# Trying mutations in a nanobody against the molybdopterin synthase sulfur carrier subunit

The target was the molybdopterin synthase sulfur carrier subunit from Alphaproteobacteria: MTNVGHNSGDAAASQRHVVTVSLPTALVRLFPGSPNQVQIEARDVAEVVDGLEERWPGMRDRLTDSRPSIRKHLNIFVGADKAQLDTPVSAGTKVTILTAMSGG

The starting binder was a nanobody: QVQLQESGGGLVQAGGSLRLSCAASGQSFSDYIMGWFRQAPGKEREFVALIAGRFSIMYYADSVQGRFTISRDNAETTVYLQMNSLKPEDTAVYYCAALIRRFTDDAEKYDYWGQGTQVTVSS

Here is the predicted structure of the unmutated complex.
Amino acid sequence: MTNVGHNSGDAAASQRHVVTVSLPTALVRLFPGSPNQVQIEARDVAEVVDGLEERWPGMRDRLTDSRPSIRKHLNIFVGADKAQLDTPVSAGTKVTILTAMSGG
Amino acid sequence: QVQLQESGGGLVQAGGSLRLSCAASGQSFSDYIMGWFRQAPGKEREFVALIAGRFSIMYYADSVQGRFTISRDNAETTVYLQMNSLKPEDTAVYYCAALIRRFTDDAEKYDYWGQGTQVTVSS
């Protein structure tokens, strides 16, 4: 049986990729010891959030709501593209977390 | 407890590459932050790179960003530092270190240290 349509094979791929994650200064200030930029091995944006939460407990609550989805006051980009939690990532891609109010 | 052994140092010309290895023995080091530090003659030990957690969070000192890459093997028993585009300023003894606490680039917080491996970059 071929799985068509909703088979997000790329998003459900077994491999994680190294991505560079850029955190806004406001988030870094809330979590002492976190830097503005780190690399994380992840399959999608949700796993980026999981990696951040593992190291800095409480970051998930600052980035996502209970649905879950990315909070309205934030934008997360994969490269140049605005992303959602299920957006896959590729090797060498930059994941940028910005506050929407600051124009960033 | 963790025992650390570095290898792979040596003499290389500027612009060249070296790969350092740090073999860790002991319990699973997936709960450890593994770091590389270096110390040049007459200088304080400085942070180079770290890798941590199940999602391989990696962080680099500004002076090596883009030139050095930290990684680990699938069994998470060996940590590597791939050093590309080496400069004479990279000449130092390189140390592997381990910590089971919070993410930090502060050498004083690391609990376990290897013996060091010399890297010499000639111009």

Residues are numbered sequentially along each chain, not by an antibody scheme. The site on the target combined strand residues (V18 and Q37 to E41), a charged helix face (E47, D50, G51, E54 and R55) and loop residues including R16, P35, W56 and P57. The nanobody met it mainly through CDR2, whose backbone paired with the target strand, while F103 reached in from CDR3.

All structures and changes in binding described here were predicted by computation, and none was measured.

## 1. A52W

Binder A52, in CDR2, only grazed target R55. Replacing it with tryptophan was expected to hurt binding badly. The variant had no reliable placement on the target, so its contacts could not be read. A large indole probably did not fit where a methyl group had sat, and the starting design remained the baseline.

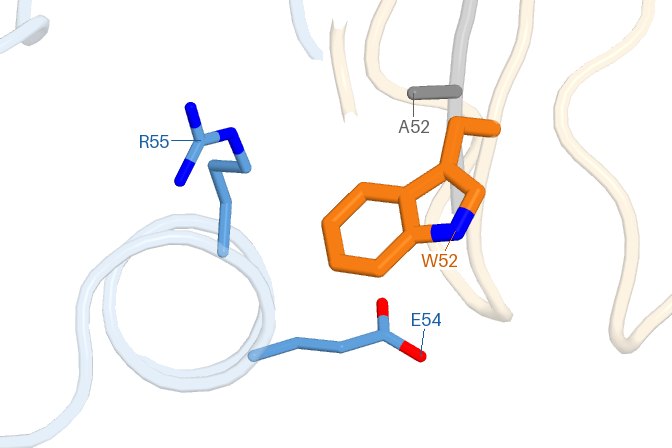
A52W, with the old side chain in gray, the new one in orange, and target E54 and R55 in blue. Dashes in these pictures mark polar contacts in a single prediction; some don't hold up in repeat predictions, and the text doesn't count them.

## 2. M58L

Leucine replaced CDR2 residue M58, which lay against target V18 and Q39 and shared a backbone-to-backbone hydrogen bond with Q39. The mutation was expected to hurt greatly, and it left the binding geometry uncertain. Both residues are hydrophobic, but the slender, flexible methionine may have fitted over the strand in a way that branched leucine could not.

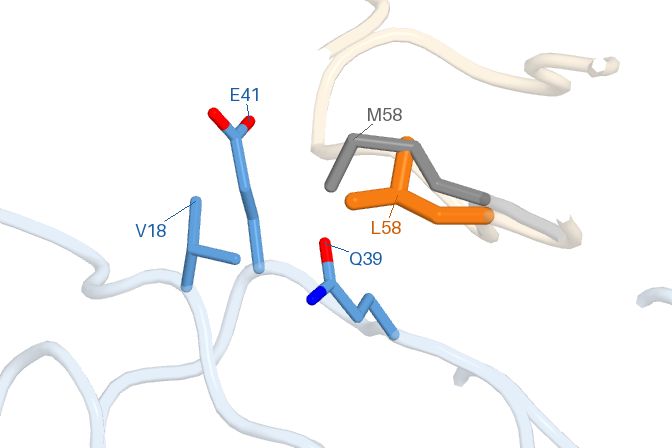
M58L laid onto the earlier design's pose, with target V18, Q39 and E41.

## 3. S56Y

S56 in CDR2 touched target E41 and formed a hydrogen bond with it. With tyrosine there, binding was expected to suffer heavily, and no dependable complex emerged. Tyrosine also has a hydroxyl, but holds it much farther from the backbone, probably too far to reproduce the serine's bond.

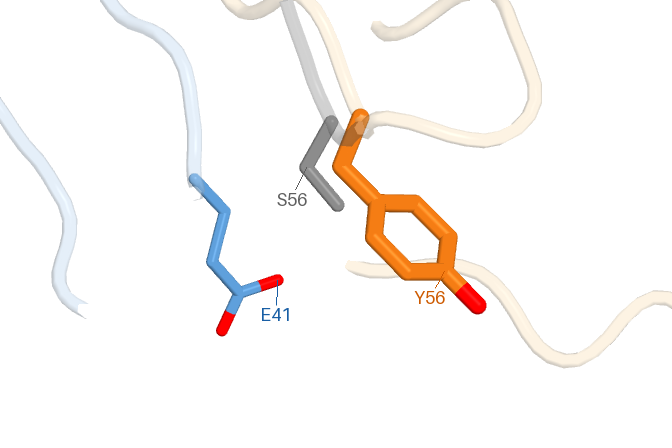
S56Y beside target E41.

## 4. F55W

The ring of CDR2 residue F55 rested on target R16, E47, D50 and G51, while its backbone paired with that of E41. Enlarging it to tryptophan was expected to hurt severely. The variant could not be positioned with confidence. A glycine such as G51 leaves a shallow hollow on a helix, and this one may have been too small for the larger ring system.

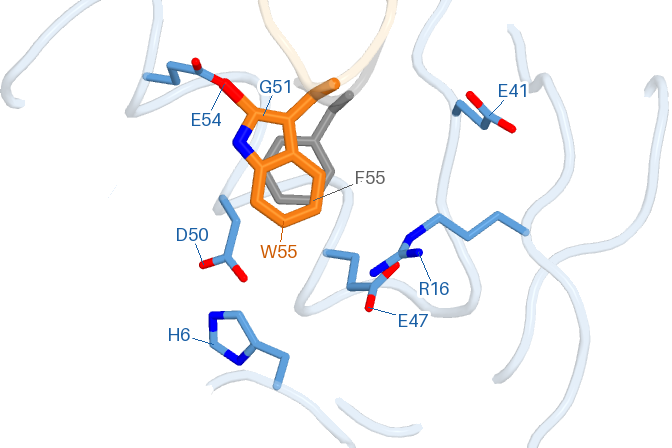
F55W among target residues including R16, E41, E47, D50 and G51.

## 5. L99G

L99, in CDR3, had no consistent contact with the target and was changed to glycine. This was expected to help, and L99G entered the baseline. G99 made no lasting contact either, so direct contacts did not explain the gain. Removing the side chain may have let CDR3 settle differently.

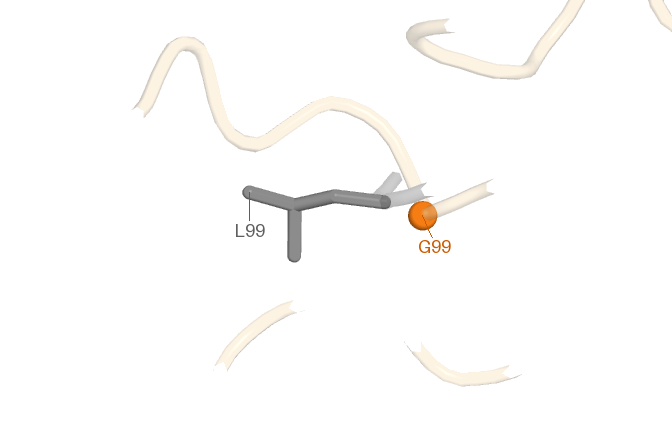
L99G, with no target residue close enough to be drawn.

## 6. R54K

R54 in CDR2 leaned on target E54, making a salt bridge and a backbone hydrogen bond with it. Lysine was expected to leave binding about the same, and the baseline kept arginine. K54 preserved the hydrogen bond, lacked the salt bridge and sat near target R16, another positive charge. The salt bridge therefore seemed dispensable, at least with lysine as the replacement.

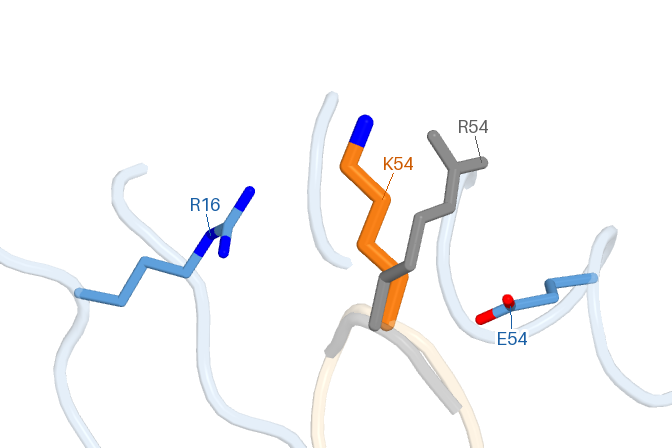
R54K with target R16 and E54.

## 7. G53N

Asparagine was introduced at CDR2 residue G53, which had only brushed target E54. The change was expected to do considerable harm, and it gave no trustworthy binding arrangement. Glycine takes little room and allows backbone angles that most residues resist, and either property could have mattered in this loop.

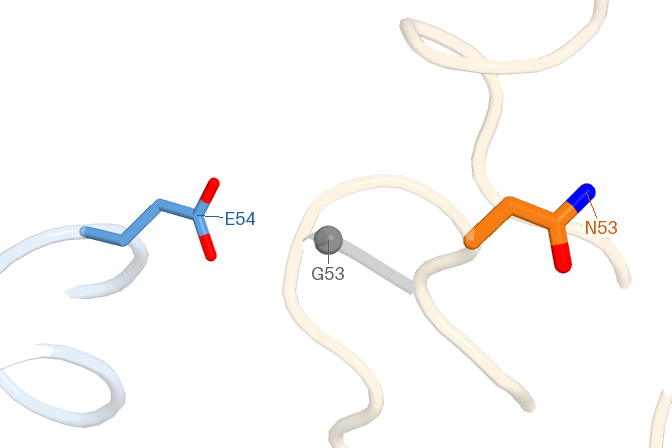
G53N laid onto the earlier design's pose, near target E54.

## 8. F103L

In the baseline, CDR3 residue F103 pressed against target R55 and W56 and made a backbone hydrogen bond with R55. Leucine in its place was expected to hurt a great deal. How the variant would sit was unclear. A flat aromatic ring can associate well with arginine and tryptophan, and an aliphatic side chain was probably a poor substitute.

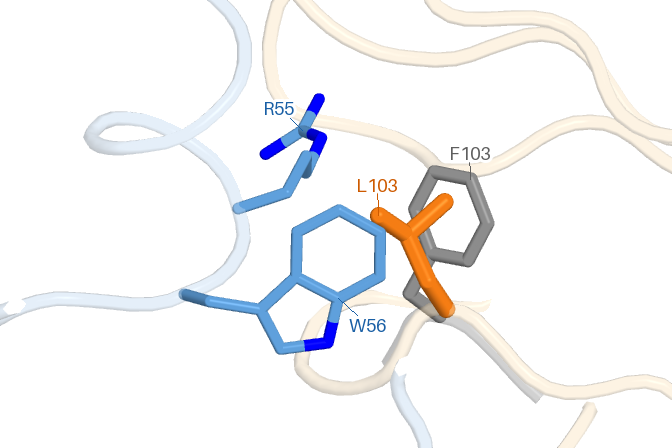
F103L with target R55 and W56.

## 9. F55L

This trial put leucine at binder F55, whose ring covered target R16, E47, D50 and G51. It was expected to hurt binding sharply, and no convincing pose was found. Together with F55W, this suggested that the patch favored the particular size and flat shape of phenylalanine.

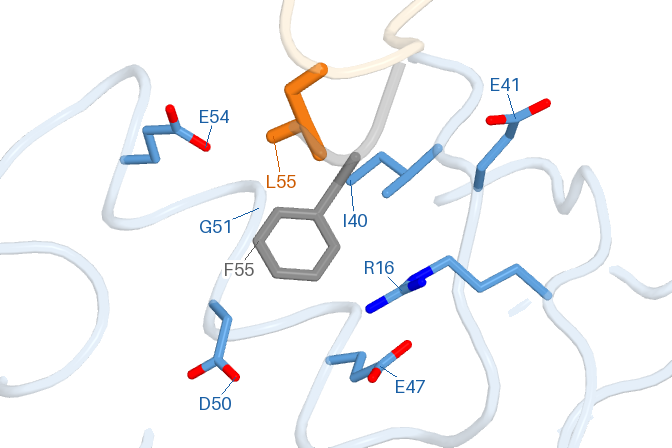
F55L among target residues including R16, E47, D50 and G51.

## 10. I57S

Serine replaced I57, a CDR2 residue nestled against target I40 and R55. The expected harm was large, and the nanobody's position became uncertain. A small polar side chain probably left the hydrophobic space between the target's strand and helix unfilled.

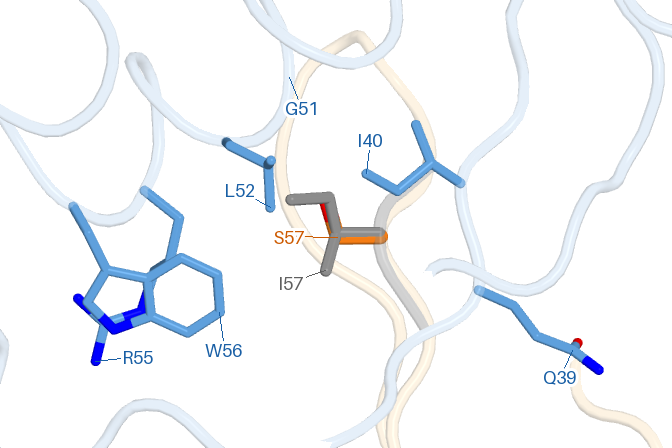
I57S laid onto the earlier design's pose, with target residues including I40, R55 and W56.

## 11. G53E

Binder G53, in marginal contact with target E54, was changed to glutamate. This was expected to hurt substantially, and the complex could not be modelled reliably. Repulsion from E54 may have contributed, but neutral asparagine had also fared poorly. Crowding or backbone strain would account for both.

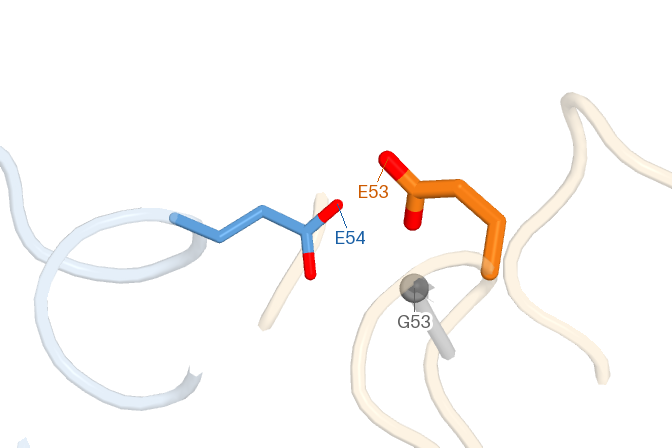
G53E laid onto the earlier design's pose, near target E54.

## 12. I57L

Binder I57, lying against target I40 and R55, was exchanged for its isomer leucine. The exchange was expected to help, and I57L joined L99G in the baseline. L57 kept both contacts and also reached target V38 and W56, which isoleucine had touched in the starting design. Moving the branch one carbon farther from the backbone probably suited this groove better.

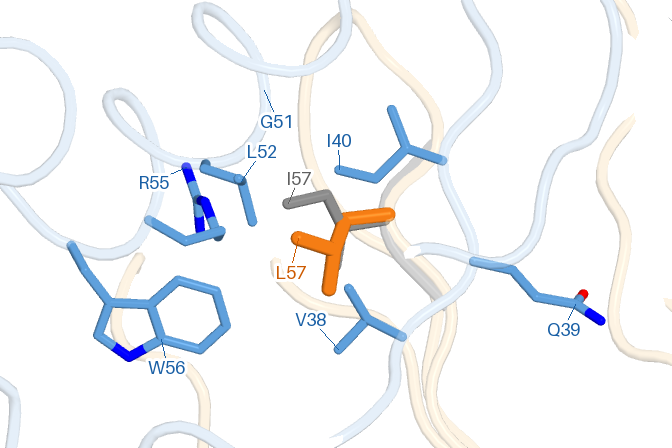
I57L among target residues including V38, I40, R55 and W56.

## 13. I33L

I33, in CDR1, made only glancing contact with target R55. Leucine here was expected to help greatly, and the baseline became I33L/I57L/L99G. L33 itself had no persistent target contact, but binder R102 in CDR3 gained a backbone hydrogen bond with target R55 and came to rest against R55 and P57. The benefit thus appeared indirect, perhaps arising from a change in how CDR1 supported CDR3.

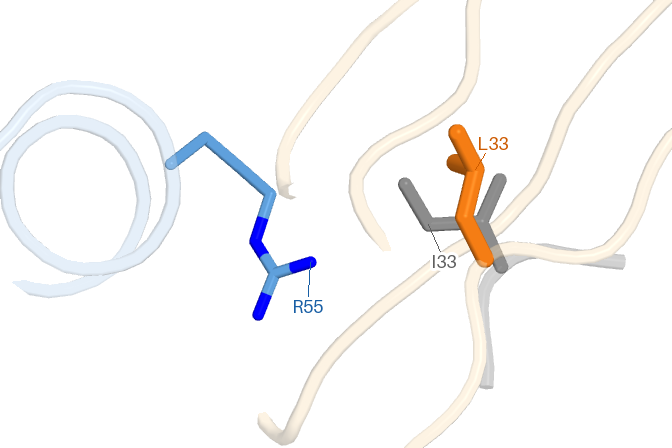
I33L near target R55.

## 14. F55N

Binder F55, still seated on target R16, E47, D50 and G51, was mutated to asparagine. Binding was expected to be badly hurt, and no well-defined complex resulted. Although the patch was ringed with charges, a small polar amide apparently could not replace the ring's packing. All the substitutions tried here pointed to a close match in shape with phenylalanine.

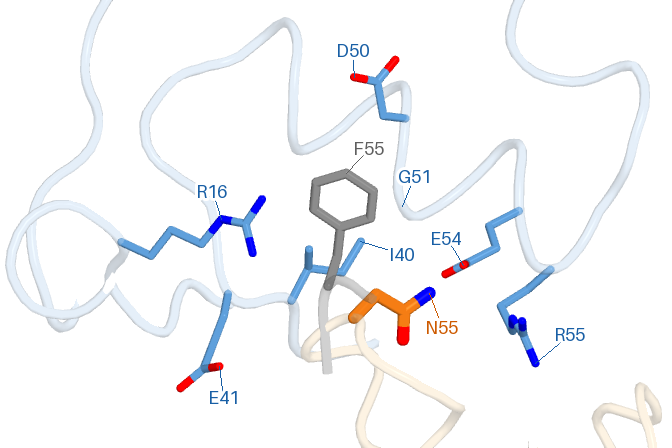
F55N laid onto the earlier design's pose, with target residues including R16, E41, D50 and G51.

## 15. M58I

Isoleucine took the place of binder M58, which contacted target V18 and paired with the backbone of Q39. It was expected to hurt markedly, leaving no credible pose to inspect. Isoleucine generally suits strands, so this result, alongside M58L, suggested that methionine's unbranched reach was what mattered.

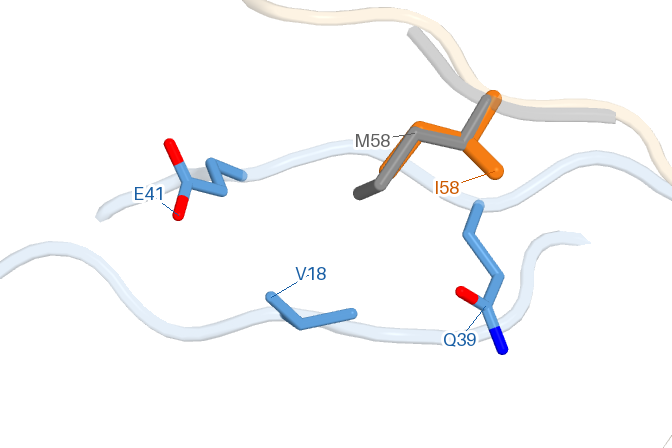
M58I laid onto the earlier design's pose, with target V18, Q39 and E41.

## 16. Y59N

Y59 in CDR2 lay across target P35 and V38. Shortening it to asparagine was expected to hurt strongly. N59 only skimmed target Q37, and other contacts shifted. Binder L57 met target G51 and binder F103 met target V38, but binder R102 stopped packing against target R55, and binder D31 came near the like-charged target E54. The tyrosine ring may have helped hold the whole interface in position.

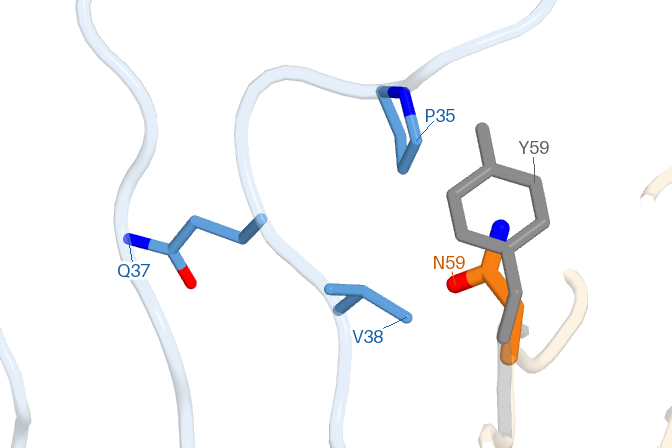
Y59N with target P35, Q37 and V38.

## 17. R102W

Tryptophan was tried at CDR3 residue R102, which touched target R55 and P57 and made a backbone hydrogen bond with R55. The mutation was expected to hurt by a wide margin. W102 kept no stable contact with the target. The rigid indole probably could not follow the path of the flexible arginine, and the loss of the backbone bond suggested that the loop had shifted.

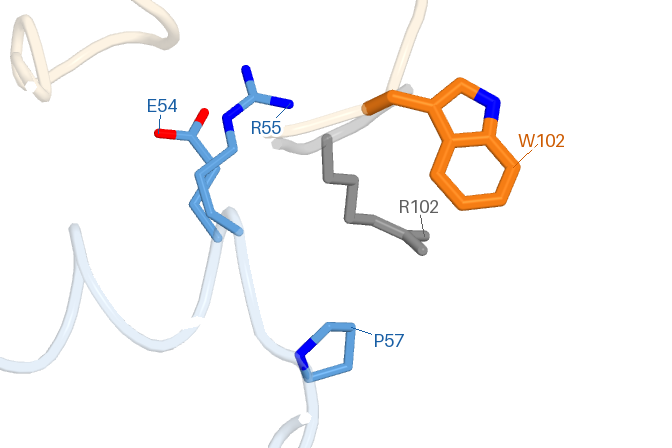
R102W with target E54, R55 and P57.

## 18. S56Y

S56Y was tried again, now on the I33L/I57L/L99G baseline, where binder S56 still touched and hydrogen-bonded to target E41. Once more it was expected to hurt heavily, with no settled binding mode. The same result in both backgrounds suggested a local constraint that gains elsewhere had not relieved.

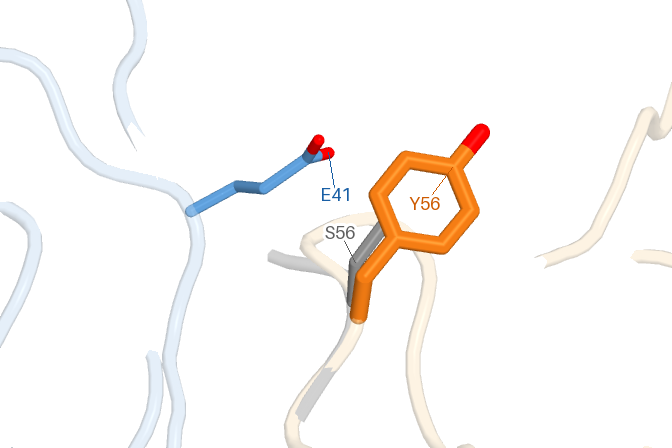
S56Y laid onto the earlier design's pose, beside target E41.

## The resulting design

The best design carried I33L/I57L/L99G. It had a confidently modelled interface and was predicted to bind far better than the starting nanobody.

Its sequence was: QVQLQESGGGLVQAGGSLRLSCAASGQSFSDYLMGWFRQAPGKEREFVALIAGRFSLMYYADSVQGRFTISRDNAETTVYLQMNSLKPEDTAVYYCAAGIRRFTDDAEKYDYWGQGTQVTVSS

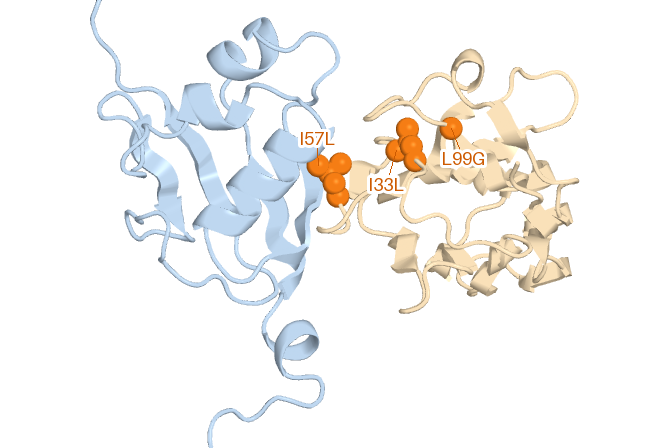
The whole final complex, with the target in pale blue, the binder in pale orange and the side chains that differ from the start as orange spheres.

## What this target wants from a binder

The predictions favored a CDR2 that paired with the target strand, with the backbones of binder F55 and M58 bonded to those of target E41 and Q39. Along that stretch, they favored phenylalanine at 55 against the helix, a small hydrogen-bonding serine at 56, leucine at 57 in the hydrophobic groove, unbranched methionine at 58 and a tyrosine ring at 59 over target P35 and V38. Binder position 54 accepted either arginine or lysine.

In CDR3, the favored residues were arginine at 102, against target R55 and P57, and phenylalanine at 103, which ended up against target P35 and W56. Leucine at binder position 33 and glycine at 99 were preferred without steady target contacts of their own, so positions that support the binding loops are worth exploring.

The predictions argued against adding bulk at binder positions 52, 53 and 56, putting small polar residues at 55, 57 or 59, or placing tryptophan at 102. Even conservative swaps at 55, 58 and 103 were expected to hurt badly, which suggested that side-chain shape mattered there as well as hydrophobicity.